The target was the dinitrogenase iron-molybdenum cofactor biosynthesis domain-containing protein from Thermoanaerobacterium thermosaccharolyticum.

Target sequence: MSIRVAVASSDGKFINSHFGRTKSFLIFDVENKKYKFIEKRENNPACYFGEHTYEGMEKSIELISDCNAIIASRIGIGAATLLIKNGIHPYEVVGFINDVLDQFASKIDEKAII

Starting antibody Fv, numbered sequentially along each chain: VH: EVKLEESGGGLVQPGGSMKLSCAASGFDMGWQWMDWVRQSPEKGLEWVAEIFPELVNYAIHYAESVKGRFTVSRDDSKSSVYLQMNSLRAEDTGIYYCSGPRSKYWGQGTLVTVSA VL: QVVLTQSPGIMSASPGEKVTITCSASSSVSFLYWFQQKPGTSPKLWIYSTSNLQSGVPARFRGSGSGTSYSLTISRMEAEDAATYYCQQLSETSITFGGGTKLEIK

The predicted pose of the binder on its target:
């Protein structure tokens, strides 16, 4: 079974991006306790305030709507709510992408994502 | 195998109360957003209520038509979601479904009939 | 509150015909889903997030749209496609369904 994971990162090495401020998502497929890079998706980050921010958040979630999980350093409660309703499990993690994905792939609870 | 099973429906008089249960199996409900949707010939599918997991502080939202009368709750240790319905009206009549995860899974529904 | 208006309410199509069912929103929406329901059964998720086919859905189905205007298209009608189709939108605090479109086979 393959699980698609979005990672919020601007530099391709480290996860320190807030979901609402990331300029890109790195997409990985996770299968058999391993992961494979698929593509980078460019994102227009949501603002901090106003209705403009809410629409930007929705667009970011739409952009990763095929994913089962999203990994970012911070995910606001409104974003987490919409992510969960759209079947995208939010994970808040800080660290190097390779280390985080190794841990994620080895520990994924398939019952939590399915 | 993911399975949702609603129970607790039946005949009730207007102004009465009823509690519905939804038993979940085959997945970890403690992570999942769950909701109640009802269906009648007059209104088709109508969302009733939703309840979020602990990750987002068990947030709860209701359709305006049931707010103040219905209470949704969950017990993750029993993999169950509940709908307490009070001050029932004829327009609450319908088949009540629980739904999740991602609205991919629905139970078979339980019929609630509110009639004098 | 967002109101979803489906059109038509009822329609018929012959095998092989192209079918288009529309869902119009009273204000802009981002998360538009489609459900198929056959008599005596629970609704089934059919299309999620506008255009993604749920696993097991035949490739003849297509979802499209943006903003306030969305559609479900069947490129070639089959007898098994006869059902009622509902659109749904998700927001942070609510869910809204369309009134349904009953699709019948001629």
């Amino acid at each position: 079974m393959s699980i698609r994971v979005a990672v919020a990162s601007s530099d391709g090495k480290f996860i320190n991006s807030h979901f609402g401020r990331t300029k890109s998502f790195l997409i990985f497929d996770v299968e058999n306790k391993k992961y494979k890079f698929i593509e980078k998706r460019e994102n227009n980050p949501a603002c901090y305030f106003g209705e403009h921010t809410y629409e930007g958040m929705e667009k970011s979630i739409e952009l990763i709507s095929d994913c089962n999980a999203i990994i970012a350093s911070r995910i606001g409660i409104g974003a987490a709510t919409l992510l969960i309703k759209n079947g995208i499990h939010p994970y808040e993690v800080v660290g190097f992408i390779n280390d985080v994905l190794d841990q994620f792939a080895s520990k994924i609870d398939e019952k939590a994502i399915i | 195998e993911v399975k949702l099973e609603e129970s607790g429906g039946g005949l009730v008089q207007p102004g009465g109360s009823m509690k519905l249960s939804c038993a979940a199996s085959g997945f970890d409900m403690g992570w999942q957003w769950m909701d109640w949707v009802r269906q009648s010939p007059e209104k088709g599918l109508e969302w009733v209520a939703e309840i979020f997991p602990e990750l987002v502080n068990y947030a709860i939202h209701y359709a305006e038509s049931v707010k103040g009368r219905f209470t949704v709750s969950r017990d993750d240790s029993k993999s169950s979601v509940y709908l307490q319905m009070n001050s029932l009206r004829a327009e609450d009549t319908g088949i009540y479904y629980c739904s999740g995860p991602r609205s991919k899974y629905w139970g078979q529904g339980t019929l609630v009939t509110v009639s004098a | 509150q967002v109101v979803l208006t489906q059109s038509p309410g009822i329609m018929s199509a012959s095998p092989g015909e192209k079918v288009t069912i529309t869902c119009s929103a009273s204000s802009s929406v981002s998360f538009l889903y489609w459900f198929q329901q056959k008599p005596g059964t629970s609704p089934k998720l059919w299309i999620y997030s506008t255009s993604n086919l749920q696993s097991g859905v035949p490739a003849r189905f297509r979802g499209s749209g943006s903003g306030t205007s969305y559609s479900l298209t069947i490129s070639r009608m089959e007898a098994e496609d006869a059902a009622t189709y509902y659109c749904q939108q998700l927001s942070e605090t609510s869910i809204t369904f369309g009134g349904g479109t009953k699709l019948e086979i001629k």

All structures and binding effects described here were computed, and none was measured.

## Mutant 1: heavy 31, 32, 52 and light 90

The mutations were heavy tryptophan 31 to lysine, glutamine 32 to asparagine and phenylalanine 52 to leucine, plus light leucine 90 to isoleucine. The first two sites had contacted target Ala112, with heavy Trp31 also bonding to target His89. The others had leaned on target Lys85, with heavy Phe52 also reaching target Thr81.

The combination appeared beneficial to predicted binding and became the running best. Heavy Lys31 gave up target His89 and heavy Leu52 gave up target Thr81, while light Ser30 gained packing against target Glu62. No single mutation could be credited.

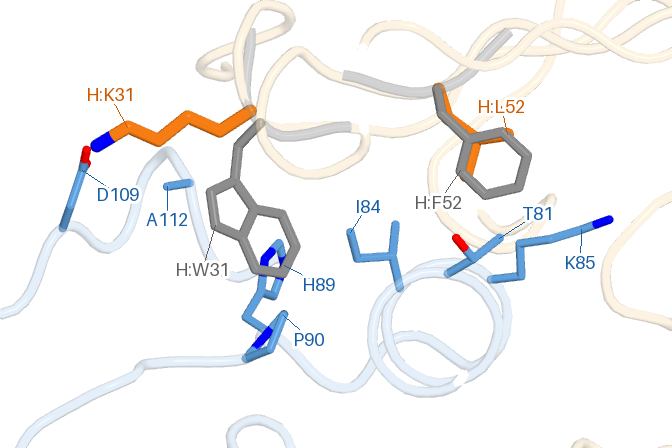
Heavy tryptophan 31 to lysine and phenylalanine 52 to leucine near target Lys85, His89 and Ala112, with old side chains gray, new ones orange and target residues blue. Dashes in these pictures mark polar contacts in a single prediction; a bond that most other predictions lack is treated as absent in the text.

## Mutant 2: light 91

Light serine 91 to leucine changed a residue whose backbone hydrogen-bonded to target Lys85. Per the prediction, it appeared to compromise binding. The bond survived, but light Ser30 and Phe31 lost some packing, so the extra bulk may have nudged the neighbouring loop.

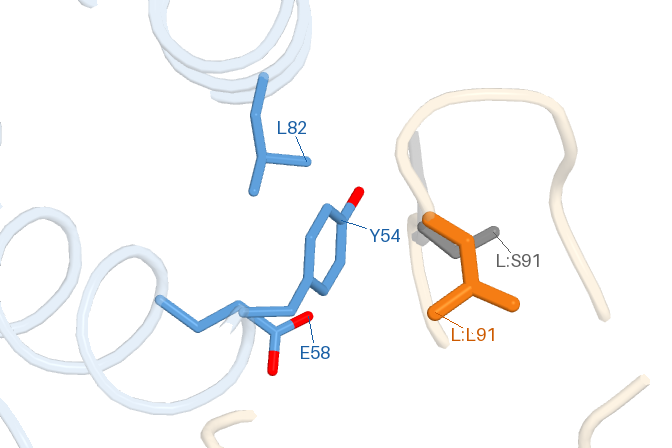
Light serine 91 to leucine near target Tyr54, Glu58 and Leu82.

## Mutant 3: heavy 102 and light 31, 93, 95

Heavy arginine 102 to tyrosine came with light phenylalanine 31 to tyrosine, threonine 93 to proline and isoleucine 95 to valine. The arginine had contacted target Asn86 and Gly87, and the phenylalanine had nestled among target Glu58, Ile61, Glu62, Leu82 and Asn86. The other two had grazed target Lys85.

With these swapped in, the antibody ended up a far weaker predicted binder. It could not be placed reliably on the target, leaving no contacts to interpret.

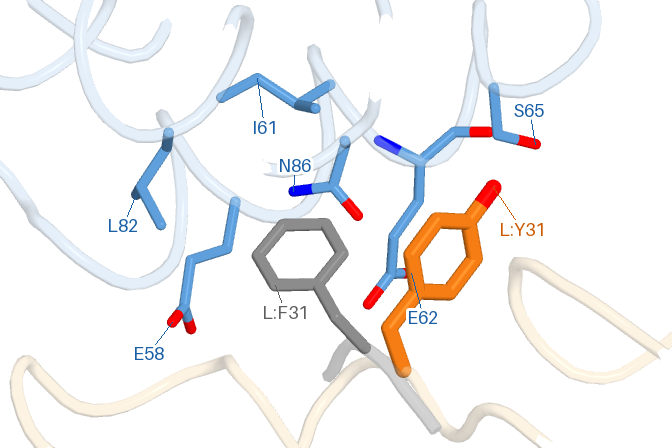
Light phenylalanine 31 to tyrosine, overlaid on the earlier pose, near target Ile61, Glu62 and Leu82.

## Mutant 4: heavy 102

Heavy arginine 102 to leucine replaced a side chain that lay against target Asn86 and Gly87 and hydrogen-bonded to the former's backbone. This mutant was expected to bind far less avidly than the running best. Leucine kept the packing without the bond, suggesting that this helix end needed a hydrogen-bond donor.

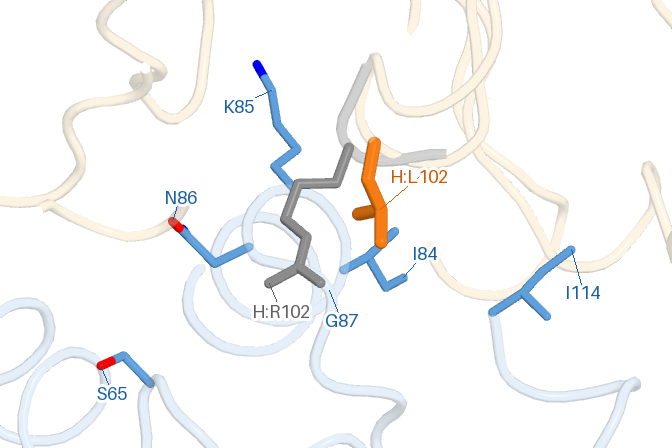
Heavy arginine 102 to leucine near target Asn86 and Gly87.

## Mutant 5: heavy 55, 105 and light 49, 52

Heavy leucine 55 to valine and tyrosine 105 to asparagine altered residues touching target Pro90 and Ile114, respectively. Light serine 49 to lysine and asparagine 52 to histidine altered two beside target Ser65.

The set appeared highly detrimental to modelled binding. Light Lys49 bonded to the target backbone, but heavy Asn105 and light His52 made no lasting contact. Heavy Phe27 and Asp28 also let go of target Ile114 and Lys111, so a looser hold on the target's tail may have contributed.

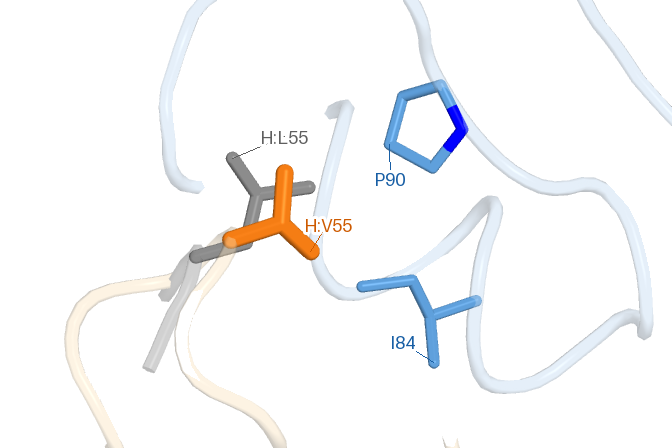
Heavy leucine 55 to valine near target Ile84 and Pro90.

## Mutant 6: light 30

Light serine 30 to asparagine changed a residue hydrogen-bonded to target Glu58 and Glu62. Per the calculation, it appeared to compromise binding severely. Asparagine held only target Glu58, and light Phe31 lost target Leu82. The small hydroxyl probably fitted these acids better than the longer amide.

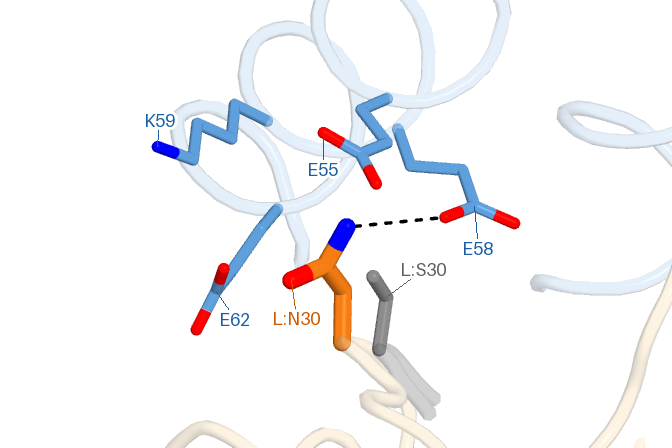
Light serine 30 to asparagine near target Glu58 and Glu62.

## Mutant 7: light 92

Light glutamate 92 to leucine replaced a residue resting on target Thr81 and Leu82, its backbone bonded to target Tyr54 and Lys85. The antibody ended up a stronger predicted binder and became the running best. Leucine settled against target Tyr54, Gly78 and Thr81 and kept the bond to target Lys85. This largely nonpolar patch likely suited hydrocarbon better than a charge.

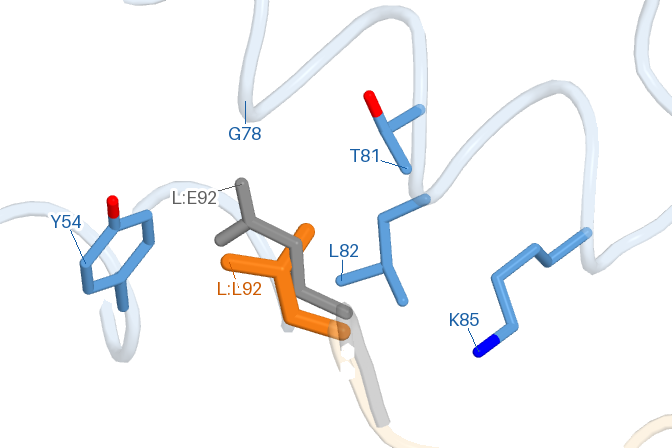
Light glutamate 92 to leucine near target Tyr54, Gly78 and Thr81.

## Mutant 8: light 33

Light tyrosine 33 to leucine changed a hydrogen-bond partner of target Asn86. The mutant was expected to bind less avidly than the running best. Leucine made no persistent contact, presumably because it lacked both the reach and the hydroxyl.

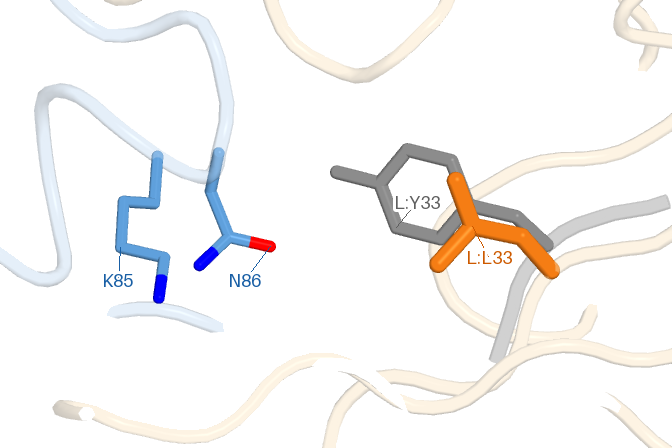
Light tyrosine 33 to leucine near target Lys85 and Asn86.

## Mutant 9: heavy 33

Heavy tryptophan 33 to valine replaced a ring lying against target Lys85. It appeared beneficial to computed binding and was carried forward. Valine touched target Ile84 instead, an aliphatic pairing that may also have eased crowding around the lysine.

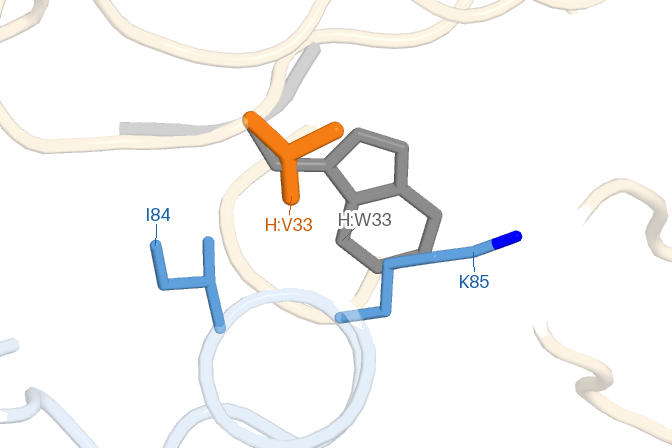
Heavy tryptophan 33 to valine near target Ile84 and Lys85.

## Mutant 10: heavy 54

Heavy glutamate 54 to lysine reversed a charge that had no stable target contact. Per the prediction, it appeared neutral, and it was not kept. Lysine also stayed clear of the target, probably explaining the indifference.

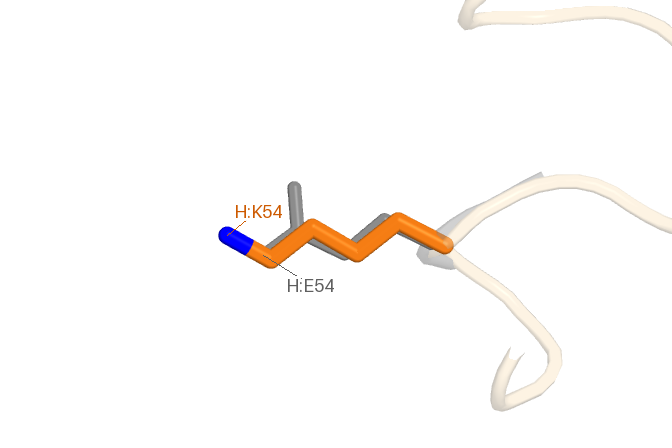
Heavy glutamate 54 to lysine, with no target residue close enough to draw.

## Mutant 11: heavy 52

Heavy leucine 52 to phenylalanine restored the starting residue at a site now touching target Thr81. With the ring swapped in, the antibody ended up a weaker predicted binder. Phenylalanine reached target Thr81, Ile84 and Lys85, but light Leu92 lost target Gly78. The broader contact may have come at the expense of the neighbouring fit.

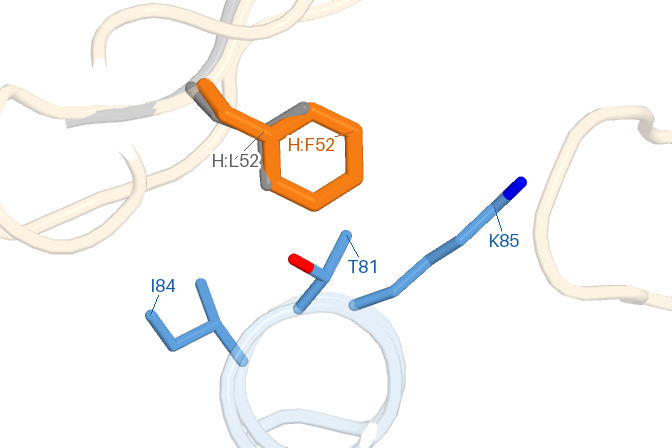
Heavy leucine 52 to phenylalanine near target Thr81, Ile84 and Lys85.

## Mutant 12: heavy 32, 33 and light 90, 92

Heavy asparagine 32 to glutamine and valine 33 to glutamate joined light isoleucine 90 to phenylalanine and leucine 92 to glutamate. In order, these sites had contacted target His89, Ile84, Lys85 and the Tyr54 patch.

This mutant was expected to bind less avidly than the running best. Heavy Gln32 bonded to target Ala112 and light Phe90 added target Asn86, but the glutamates abandoned target Ile84, Tyr54 and Gly78. Losing that nonpolar packing plausibly contributed.

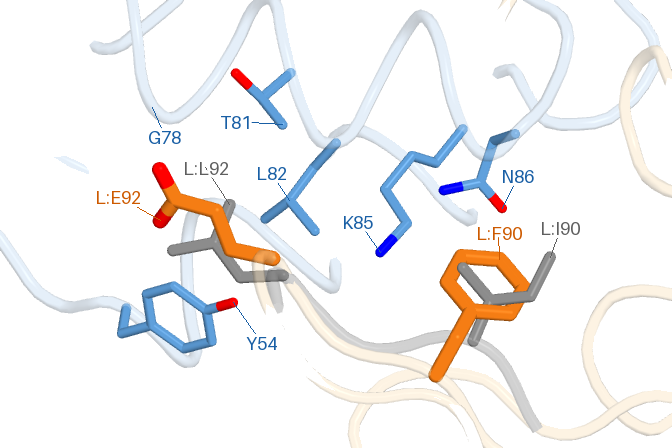
Light leucine 92 to glutamate and isoleucine 90 to phenylalanine near target Tyr54, Lys85 and Asn86.

## Mutant 13: light 52

Light asparagine 52 to lysine changed a residue that bonded to target Ser65 and touched target Asp66. It appeared inconsequential for predicted binding and was set aside. Lysine kept both contacts but formed no salt bridge, so its charge apparently added little.

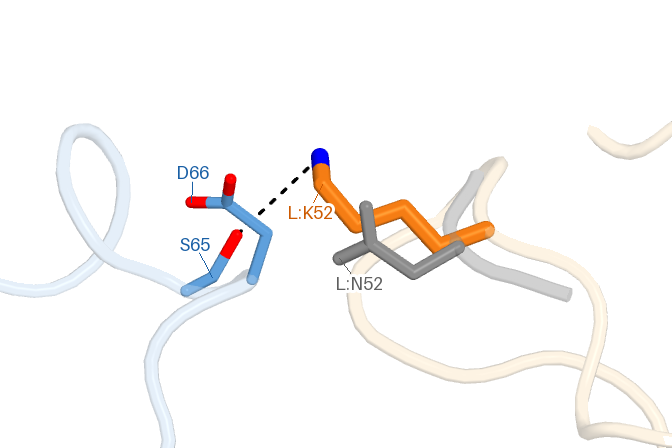
Light asparagine 52 to lysine near target Ser65 and Asp66.

## Mutant 14: heavy 31, 101 and light 31, 92

Heavy lysine 31 to phenylalanine and proline 101 to tyrosine changed residues touching target Ala112 and Ile114, respectively. Light phenylalanine 31 to threonine and leucine 92 to glutamine changed those covering the patches around target Ile61 and Tyr54.

Per the modelling, the set appeared to compromise binding greatly. Heavy Tyr101 and light Gln92 gained hydrogen bonds, but heavy Phe31 and light Thr31 only brushed the target. Losing the light-chain ring was a plausible, though unisolated, cause.

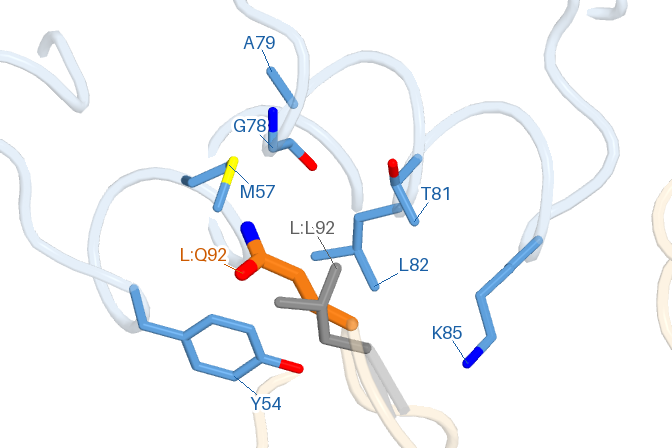
Light leucine 92 to glutamine near target Tyr54, Gly78 and Leu82.

## Mutant 15: heavy 50

Heavy glutamate 50 to leucine replaced the salt-bridge partner of target Lys85. With leucine swapped in, the antibody ended up a much weaker predicted binder. Leucine still lay against the lysine, which pointed to the charge pairing as the important part.

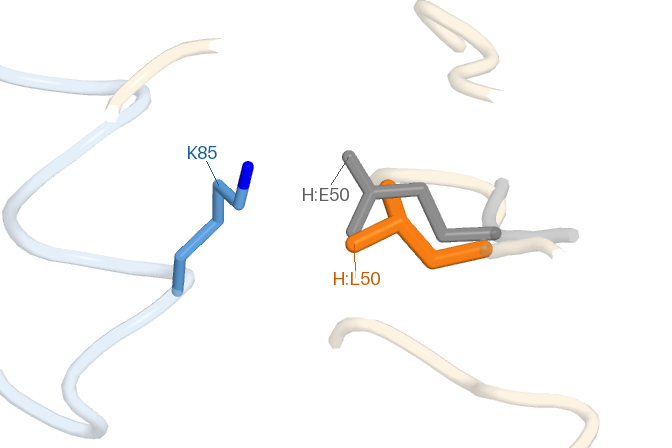
Heavy glutamate 50 to leucine near target Lys85.

## Mutant 16: heavy 105

Heavy tyrosine 105 to arginine changed a residue resting on target Ile114. The mutant was expected to bind about as avidly as the running best and was not adopted. Arginine found no lasting partner, but heavy Asp28 no longer sat near target Asp109, so relieved repulsion may have offset the lost packing.

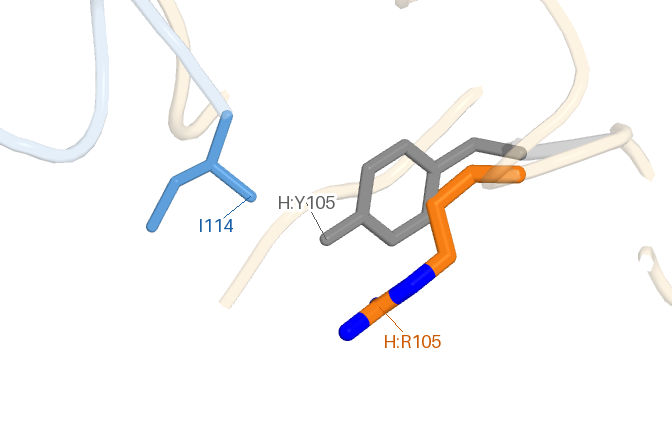
Heavy tyrosine 105 to arginine near target Ile114.

## The resulting design

Mutant 9 was the overall best, with far better predicted binding than the start. It carried heavy Lys31, Asn32, Val33 and Leu52, and light Ile90 and Leu92.

Final sequence: VH: EVKLEESGGGLVQPGGSMKLSCAASGFDMGKNVMDWVRQSPEKGLEWVAEILPELVNYAIHYAESVKGRFTVSRDDSKSSVYLQMNSLRAEDTGIYYCSGPRSKYWGQGTLVTVSA VL: QVVLTQSPGIMSASPGEKVTITCSASSSVSFLYWFQQKPGTSPKLWIYSTSNLQSGVPARFRGSGSGTSYSLTISRMEAEDAATYYCQQISLTSITFGGGTKLEIK

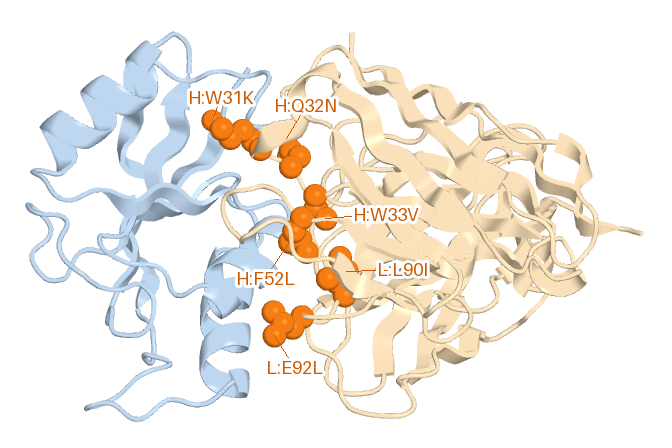
The final complex, with the target pale blue, the binder pale orange and side chains differing from the start as orange spheres.

## What the predictions favored

Around target Lys85 and Asn86, the predictions favored specific polar partners: an acid at heavy 50, arginine at heavy 102 and tyrosine at light 33. They also favored a small hydroxyl at light 30, facing target Glu58, and a small residue at light 91.

Along the target helix bearing Thr81 and Ile84, they preferred modest aliphatic side chains: valine at heavy 33 and leucine at heavy 52 and light 92. Light Phe31 looked worth preserving, although it was never mutated alone. Heavy 54, heavy 105 and light 52 each tolerated a positive charge.

The changes to avoid were trading the central polar contacts for leucine, enlarging light 30 or 91, placing large aromatics at heavy 33 or 52, and putting an acid at light 92.